A binder for this target, a TonB C-terminal domain-containing protein from Spirosoma, has to solve a mixed chemical problem. The site is rich in greasy side chains, which reward close hydrophobic cover, but the strands among them also carry polar backbone groups that do best when hydrogen-bonded. TonB proteins are best known for passing energy to transporters in the outer membrane of Gram-negative bacteria.

Target sequence: MNSTVFRLAIISLLCFANYLSNAQSSRDSILYESDRSAQFPGGIGGLYDFIKQSIHYPPSALAEKHKQKVGVQMTISENGAIRSIITPPNLRKDFDDEIHRLIASMPKWLPASKNNQLVESTVFFFVNFIPPK

Starting binder, a nanobody: DVQLVESGGGLVQPGGSLRLSCAASGDIPFILGMGWYRQAPGKQRELVATISNDGSIKYADSVKGRFTISRDNAKNTVYLQMNSLRPEDTAVYYCNAKIPVEYGTYKDYWGQGTLVTVSS

The predicted pose of the binder on its target:
Amino acid sequence: MNSTVFRLAIISLLCFANYLSNAQSSRDSILYESDRSAQFPGGIGGLYDFIKQSIHYPPSALAEKHKQKVGVQMTISENGAIRSIITPPNLRKDFDDEIHRLIASMPKWLPASKNNQLVESTVFFFVNFIPPK
Amino acid sequence: DVQLVESGGGLVQPGGSLRLSCAASGDIPFILGMGWYRQAPGKQRELVATISNDGSIKYADSVKGRFTISRDNAKNTVYLQMNSLRPEDTAVYYCNAKIPVEYGTYKDYWGQGTLVTVSS
């Protein structure tokens, strides 16, 4: 008769039961904490690669040869569509038109999620207009 | 850098009105939202009203129906119309602006504050 082996077996079953209970609790916590921001395909790196490859310096600004940094805010729907675009007030029309063209050429975004539900959200980023050499 | 300057505070009797304004100036590439917070003596700073870039407005429950936030985006200016003032509205009122610095990251900027005193 080996009570040490029997006690180790019981302890192992209790640890497994506690593990399953903790796994269930952690899964429930993950469901409440599975919040994610909306993302461009490929994340921030994909976004900046897309902007770099797609942006046009407005021909109407070429004589000025100045850098223009523009903040952009967008609403991303629960299905990844871009619903609205907000650019700075008084942004010059040629830069503003290019921002709208650039965004219209974007693929759908990955929508935000909260509590395992896809939700509408806002994102903001910068677009840099660098004059060609 | 960025400066926020509040104005319009003062002494007013209960039931009176005041209008606060706050102008943001400096190197401002973009404003995500602006708002008003207040701090009474011995208390923590609390939200009064905010207005986001998309026009969304939020009020503290204690001021709903009495206070109205508005903005002029071309001037980077936010206003707070305070009606039906009560002694418990006595506080220093601070302007706030949320200004992005990187993708998904912003800084909160604060004004020096303007004192509102509601007393008979």
């Amino acid at each position: 008769m080996n009570s040490t082996v029997f006690r180790l077996a019981i302890i192992s079953l209790l640890c497994f039961a506690n593990y399953l209970s903790n796994a269930q609790s952690s899964r429930d916590s993950i469901l409440y904490e599975s919040d994610r921001s909306a993302q461009f395909p490929g994340g921030i790196g994909g976004l900046y690669d897309f902007i770099k490859q797609s942006i046009h310096y407005p021909p109407s600004a070429l004589a000025e040869k100045h850098k223009q940094k523009v903040g952009v805010q967008m609403t991303i729907s629960e299905n990844g569509a871009i619903r609205s675009i907000i650019t700075p007030p008084n942004l010059r029309k040629d830069f503003d038109d290019e921002i709208h063209r650039l965004i219209a050429s974007m693929p759908k975004w990955l929508p935000a999620s909260k509590n395992n539900q896809l939700v509408e959200s806002t994102v903001f980023f910068f677009v840099n207009f660098i004059p060609p050499k | 850098d960025v400066q926020l300057v509040e104005s319009g505070g003062g002494l007013v009797q209960p039931g009176g009105s005041l209008r606060l304004s706050c102008a943001a100036s400096g190197d401002i590439p973009f404003i995500l939202g602006m708002g008003w917070y207040r701090q009474a003596p011995g208390k923590q700073r609390e939200l009064v009203a905010t207005i986001s870039n998309d026009g969304s407005i939020k009020y503290a429950d204690s001021v709903k129906g009495r206070f109205t936030i508005s903005r002029d985006n071309a001037k980077n200016t936010v206003y707070l119309q305070m009606n039906s003032l009560r002694p418990e509205d006595t506080a220093v009122y601070y302007c706030n602006a949320k200004i992005p610095v990187e993708y998904g990251t912003y800084k909160d900027y604060w004004g020096q504050g303007t004192l509102v005193t509601v007393s008979s």

Residues are numbered sequentially along each chain. Every structure here is a computed model, and whether a mutation strengthened, weakened or kept binding was likewise judged by computation, not measured.

In the starting model, three binder loops shared the work. In CDR1, P29 lay against the target's F126, F30 covered G71, Q73, I86, T87 and P88, and L32 met F124. In CDR2, N53 hydrogen-bonded to Q73 and touched I86. In CDR3, P100 and Y106 rested on F124, while Y103 reached I44, L47, Y48 and F125.

## Candidate 1: G to N at position 104

The first mutation replaced G104, in the binder's CDR3. With no side chain, this glycine made only slight contact with the target's F124.

The complex between the target and the variant with G to N at position 104 was predicted to bind far more tightly than the starting design, so N104 was carried forward. In the model, N104 packed against V123, its side chain hydrogen-bonded to the backbone of F124, and the two residues also paired backbone to backbone. Y103 lost its contact with Y48. The likely reason for the gain is that asparagine's small polar side chain can satisfy a backbone group that glycine's cannot.

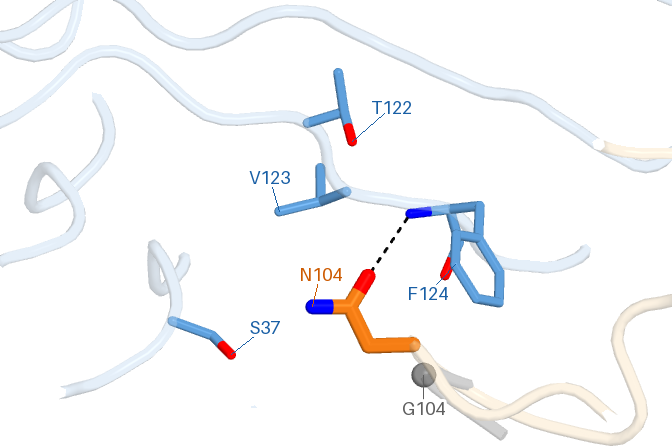
G to N at position 104, with the old side chain in gray, the new one in orange, and the target's S37, T122, V123 and F124 in blue. The close-ups each come from a single predicted structure, whose polar contacts are dashed; a bond that most other predictions lack is treated as absent in the text.

## Candidate 2: T to V at position 105

Next door in CDR3, T105 grazed F124 and did little else. The mutation to valine kept the size similar but exchanged a hydroxyl for a methyl group.

Engineered into the running best, T to V at position 105 was predicted to preserve binding to the target; the running best did not change. V105 made the same marginal contact with F124. A side chain so lightly engaged probably has little influence, whether polar or greasy.

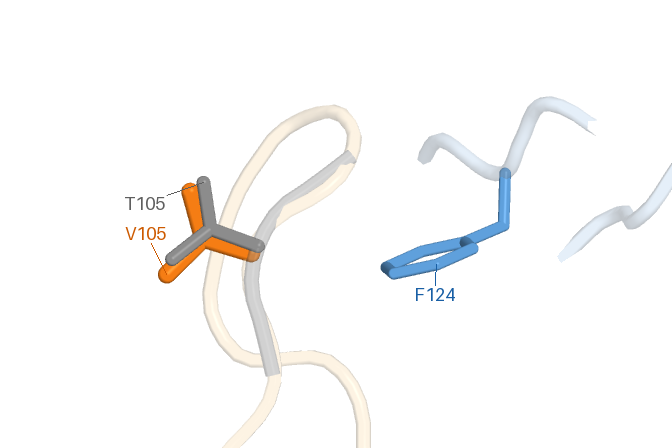
T to V at position 105, beside the target's F124.

## Candidate 3: N to R at position 104

This mutation returned to N104, which now packed on V123 and held F124 through both side-chain and backbone hydrogen bonds. Arginine is also polar, but much longer and positively charged.

As for N to R at position 104, the binder was expected to end up binding far worse, and N104 stayed. The modelled R104 hydrogen-bonded to the target's S37 instead, and the contacts with V123 and F124 were gone. Arginine's bulk and charge probably suit this spot poorly, and one new hydrogen bond did not make up for those lost.

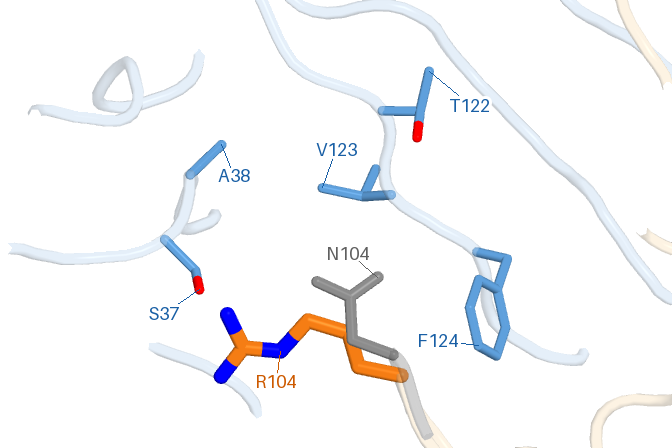
N to R at position 104, with the target's S37, A38, T122, V123 and F124.

## Candidate 4: Y to K at position 103

Y103, in CDR3, lay on the target's I44, L47 and F125, and its side chain hydrogen-bonded to the backbone of A38. Lysine would replace the aromatic ring with a flexible, charged chain.

The complex between the target and the variant with Y to K at position 103 was predicted to bind far less tightly than the running best, which kept Y103. The model could not place K103 reliably, so no new contacts can be described. A positive charge is likely a poor match for the greasy surface that the tyrosine ring had covered.

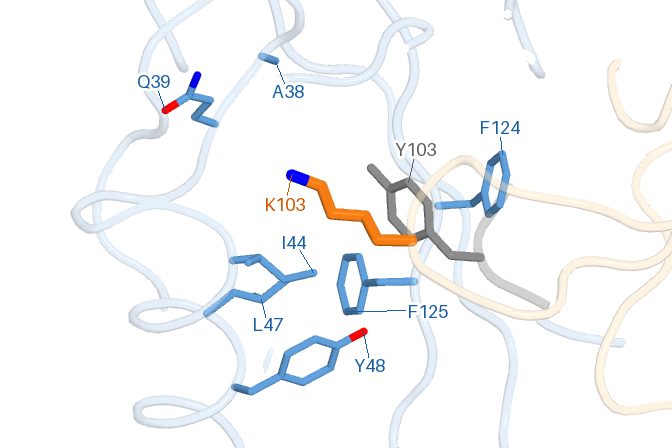
Y to K at position 103, with the target's A38, Q39, I44, L47, Y48, F124 and F125.

## Candidate 5: Y to F at position 106

Y106, also in CDR3, rested against F124. Changing it to phenylalanine removed the hydroxyl and kept the ring.

Engineered into the running best, Y to F at position 106 was predicted to leave binding about as strong as before, so Y106 was retained. F106 packed on F124 just as the tyrosine had. The ring's hydrophobic contact seems to be what counts here, not the hydroxyl.

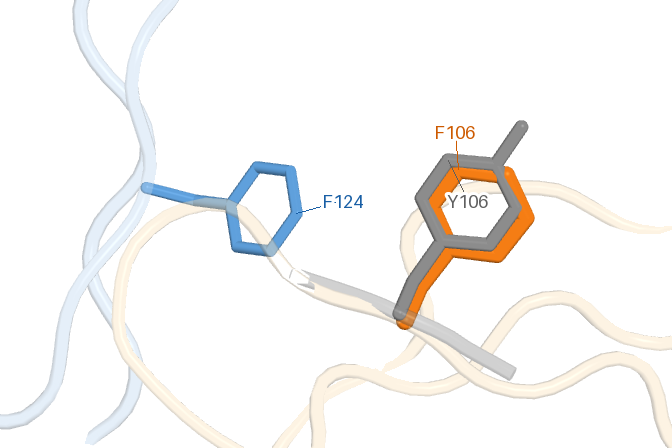
Y to F at position 106, beside the target's F124.

## Candidate 6: Y to L at position 103 with T to Y at position 105

Two CDR3 mutations came together. Y103 still covered I44, L47 and F125 and hydrogen-bonded to the backbone of A38; T105 only skimmed F124. The pair put a smaller, non-aromatic side chain at 103 and a large aromatic one at 105.

As for this pair, the binder was predicted to end up binding far worse, and neither mutation was kept. L103 still touched I44, L47 and F125 but lost the bond to A38, Y105 gained little contact, and the whole binder shifted on the target. Losing the tyrosine's ring and hydrogen bond may have contributed, but the two changes cannot be separated.

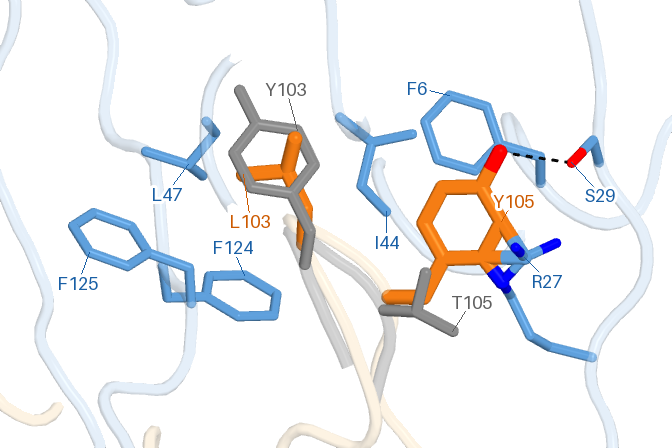
Y to L at position 103 and T to Y at position 105, with the old binder laid onto the new pose and the target's F6, R27, S29, I44, L47, F124 and F125.

## Candidate 7: F to W at position 30 with Y to N at position 103

This double mutant spanned two loops. In CDR1, F30 covered G71, V72, Q73, I86, T87 and P88; in CDR3, Y103 held the contacts just described. Tryptophan enlarged the first side chain, while asparagine made the second small and polar.

The complex between the target and this double variant was predicted to bind far less tightly than the running best, which stayed as it was. Neither W30 nor N103 could be positioned with confidence. Swapping a large ring for a short polar group at 103 plausibly cost hydrophobic cover, but the result does not show how much W30 contributed.

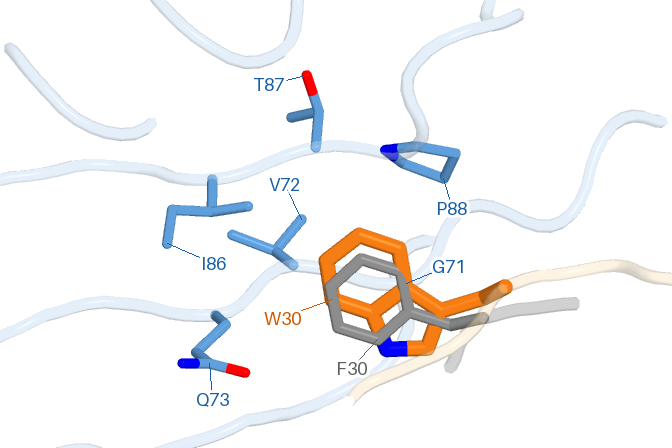
F to W at position 30, from the double mutant, with the target's G71, V72, Q73, I86, T87 and P88.

## Candidate 8: P to R at position 29 with D to V at position 54

P29, in CDR1, packed on F126, and D54, in CDR2, lightly touched I86. One mutation brought in a positive charge; the other removed a negative one.

Engineered together into the running best, these mutations were predicted to loosen binding to the target greatly, and both were dropped. The model gave no dependable position for either new side chain. Arginine's charge probably sits badly against F126, though the share owed to V54 is unknown.

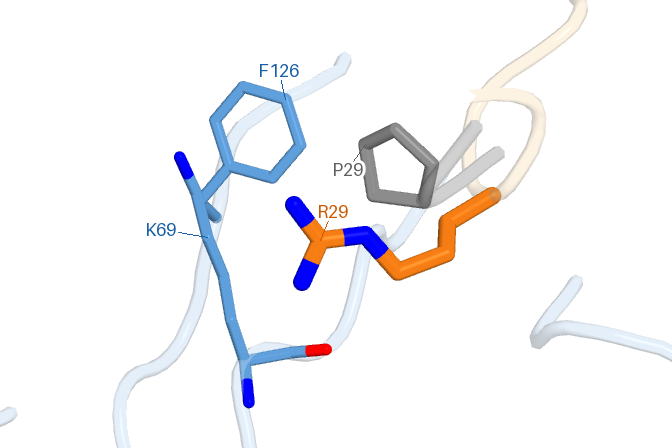
P to R at position 29, from the double mutant, laid onto the earlier design's pose with the target's K69 and F126.

## Candidate 9: F to Y at position 30

Here F30 changed alone, and only by gaining a hydroxyl. The phenylalanine still spanned G71, V72, Q73, I86, T87 and P88.

As for F to Y at position 30, the binder was predicted to end up binding far worse, so F30 remained. Y30 hydrogen-bonded through its side chain to the backbone of I86 and touched F124, but no longer packed on V72, Q73 or I86. Elsewhere, A74 lost a hydrogen bond to N90, and Y106 lost F124. The added polar group probably disturbed a mostly hydrophobic fit, at a cost its new bond did not repay.

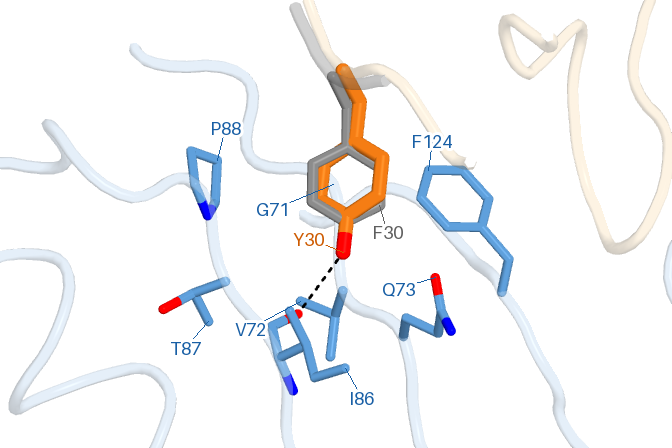
F to Y at position 30, with the old binder laid onto the new pose and the target's G71, V72, Q73, I86, T87, P88 and F124.

## Candidate 10: F to L at position 30

The same F30 was now changed to leucine, which is greasy but smaller and has no ring.

The complex between the target and the variant with F to L at position 30 was predicted to bind more tightly than the running best, and L30 was carried forward. L30 kept every contact except I86, and neighboring P29 gained a backbone-to-backbone hydrogen bond with G71. A more compact hydrophobic side chain may let the loop settle closer to the strand.

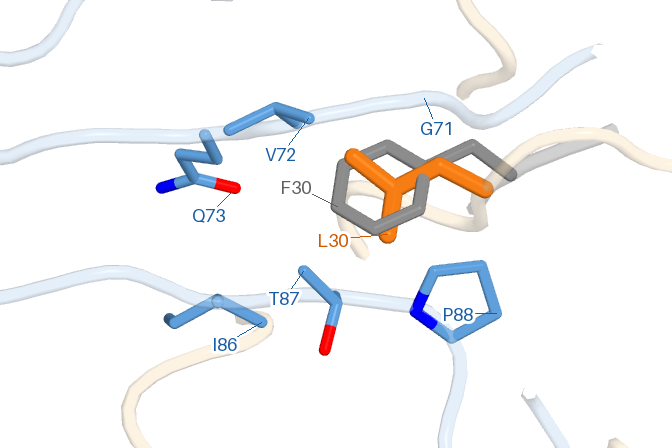
F to L at position 30, with the target's G71, V72, Q73, I86, T87 and P88.

## Candidate 11: L to A at position 30

L30 now packed on G71, V72, Q73, T87 and P88. Alanine is also hydrophobic, but far smaller.

Engineered into the running best, L to A at position 30 was predicted to loosen binding greatly, and L30 stayed. A30 touched only F124; the P29 bond to G71 and the Y106 contact with F124 also vanished. Alanine is probably too small to cover this surface.

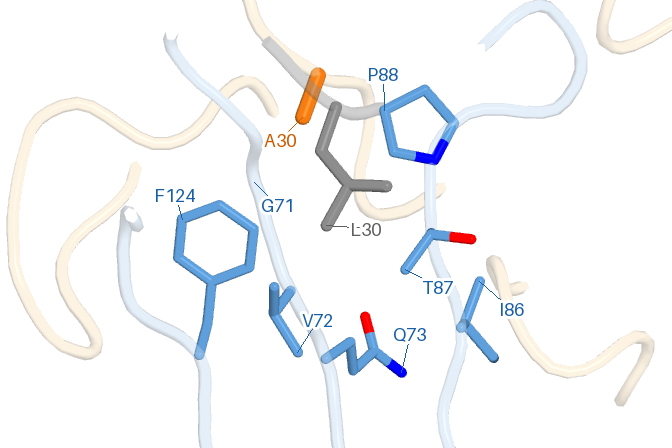
L to A at position 30, with the target's G71, V72, Q73, I86, T87, P88 and F124.

## Candidate 12: P to F at position 29 with Y to F at position 103

P29 packed on F126 and paired with G71 through its backbone. Y103 still lay on I44, L47 and F125, though its bond to A38 no longer appeared in the model. Both positions became phenylalanine.

As for this pair, the binder was predicted to end up binding better, and both mutations were carried forward. F29 kept the G71 bond and moved onto P88, N90 and L91. F103 added W109 and V123 to its contacts, and its backbone hydrogen-bonded to Y48. The pose shifted, with L30 now on K69 and F126. Broader aromatic cover is a plausible reason, but the credit cannot be divided between the two.

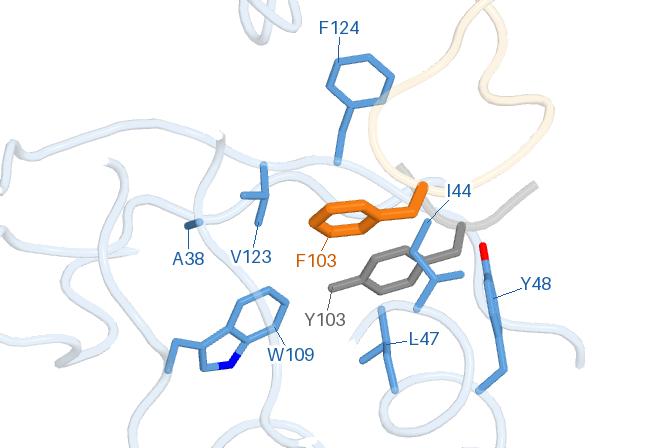
Y to F at position 103, from the double mutant, with the old binder laid onto the new pose and the target's A38, I44, L47, Y48, W109, V123 and F124.

## Candidate 13: K to R at position 98

K98, at the start of CDR3, had no steady contact with the target. Arginine preserved its positive charge.

The complex between the target and the variant with K to R at position 98 was predicted to bind about as tightly as the running best, which kept K98. R98 found no lasting contact either, although P100 lost F126. A like-for-like charge away from the interface would be expected to matter little.

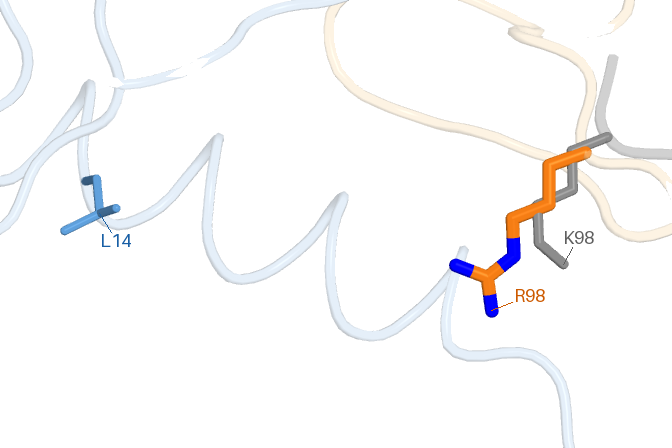
K to R at position 98, with the target's L14.

## Candidate 14: N to R at position 104

The arginine mutation at 104 was tried again, now with L30, F29 and F103 in place. N104 still packed on V123 and held F124 by side-chain and backbone hydrogen bonds.

Engineered into the running best, N to R at position 104 was predicted to loosen binding greatly, so N104 stayed. This time R104 had no trustworthy placement. The new surroundings did not rescue it, which fits the idea that a long, charged side chain is unsuitable here.

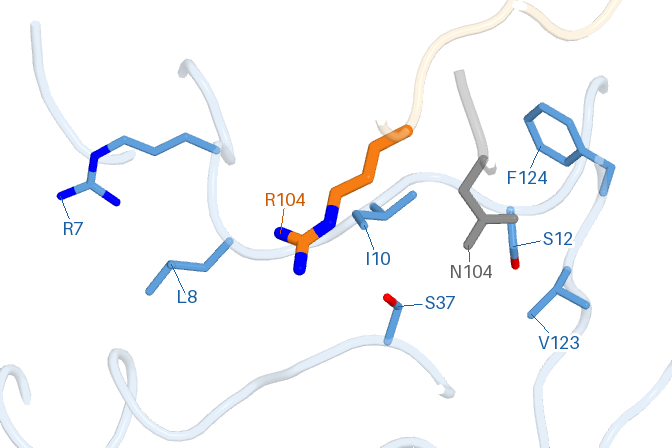
N to R at position 104, laid onto the earlier design's pose with the target's R7, L8, I10, S12, S37, V123 and F124.

## Candidate 15: Y to L at position 106

Y106 still rested on F124. Leucine would keep the hydrophobic character but lose the ring.

As for Y to L at position 106, the binder was predicted to end up binding about as well as before, and Y106 was kept. L106 packed on F124 too; L32 gained V72, while P100 lost F126. Hydrophobic contact appears sufficient here, with or without a ring.

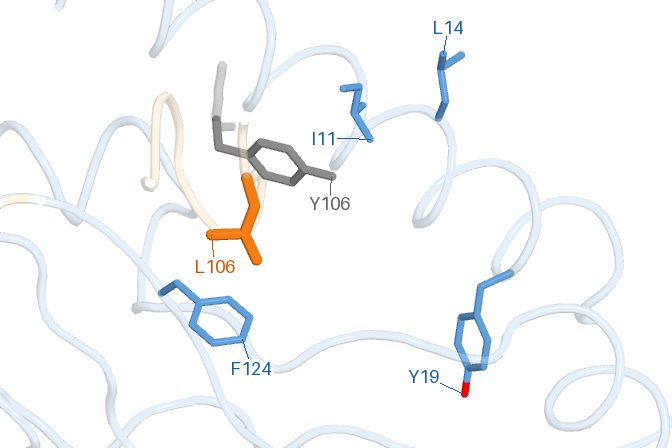
Y to L at position 106, with the target's I11, L14, Y19 and F124.

## What this target wants from a binder

The overall best was the design from candidate 12, carrying F29, L30, F103 and N104. It was predicted to bind far more tightly than the starting nanobody.

Final binder: DVQLVESGGGLVQPGGSLRLSCAASGDIFLILGMGWYRQAPGKQRELVATISNDGSIKYADSVKGRFTISRDNAKNTVYLQMNSLRPEDTAVYYCNAKIPVEFNTYKDYWGQGTLVTVSS

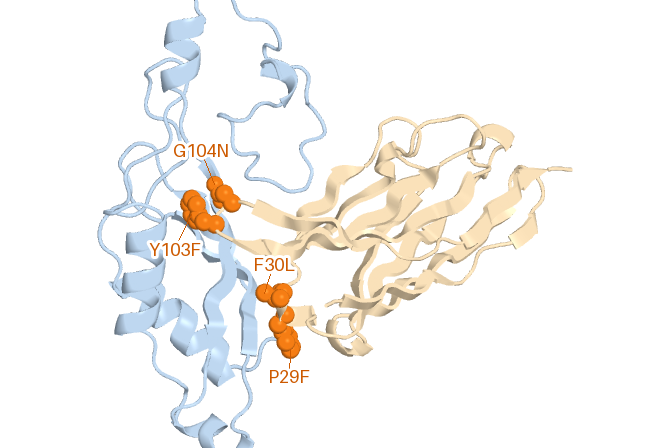
The whole final complex, with the target in pale blue, the binder in pale orange, and the side chains that differ from the start as orange spheres.

The predictions favor a mostly hydrophobic binder with one well-placed polar contact. At 104, they favor asparagine, which bonds to the backbone of F124; glycine was much weaker, and arginine failed in two backgrounds. At 30, they favor leucine: phenylalanine was serviceable, but tyrosine's hydroxyl and alanine's small size were both costly, and tryptophan was seen only alongside another change.

At 103, the predictions favor an aromatic ring over I44, L47 and F125. Lysine failed on its own; leucine and asparagine failed only in pairs, so the case against them is weaker. Phenylalanine at 103 and at 29 succeeded together, so neither has been shown to help alone. Arginine at 29 looks unpromising, but it too was tested only in a pair.

At 106, tyrosine, phenylalanine and leucine all served, so what matters is a hydrophobic side chain against F124. Valine at 105 and arginine at 98 changed little. Around these positions, L32 and P100 add greasy contacts, while N53, D54, R71 and N73 line the edge near I86, P88, P89 and N90. Above all, the predictions advise against placing charge at 103 or 104, and against assuming that a new hydrogen bond will repay lost hydrophobic cover.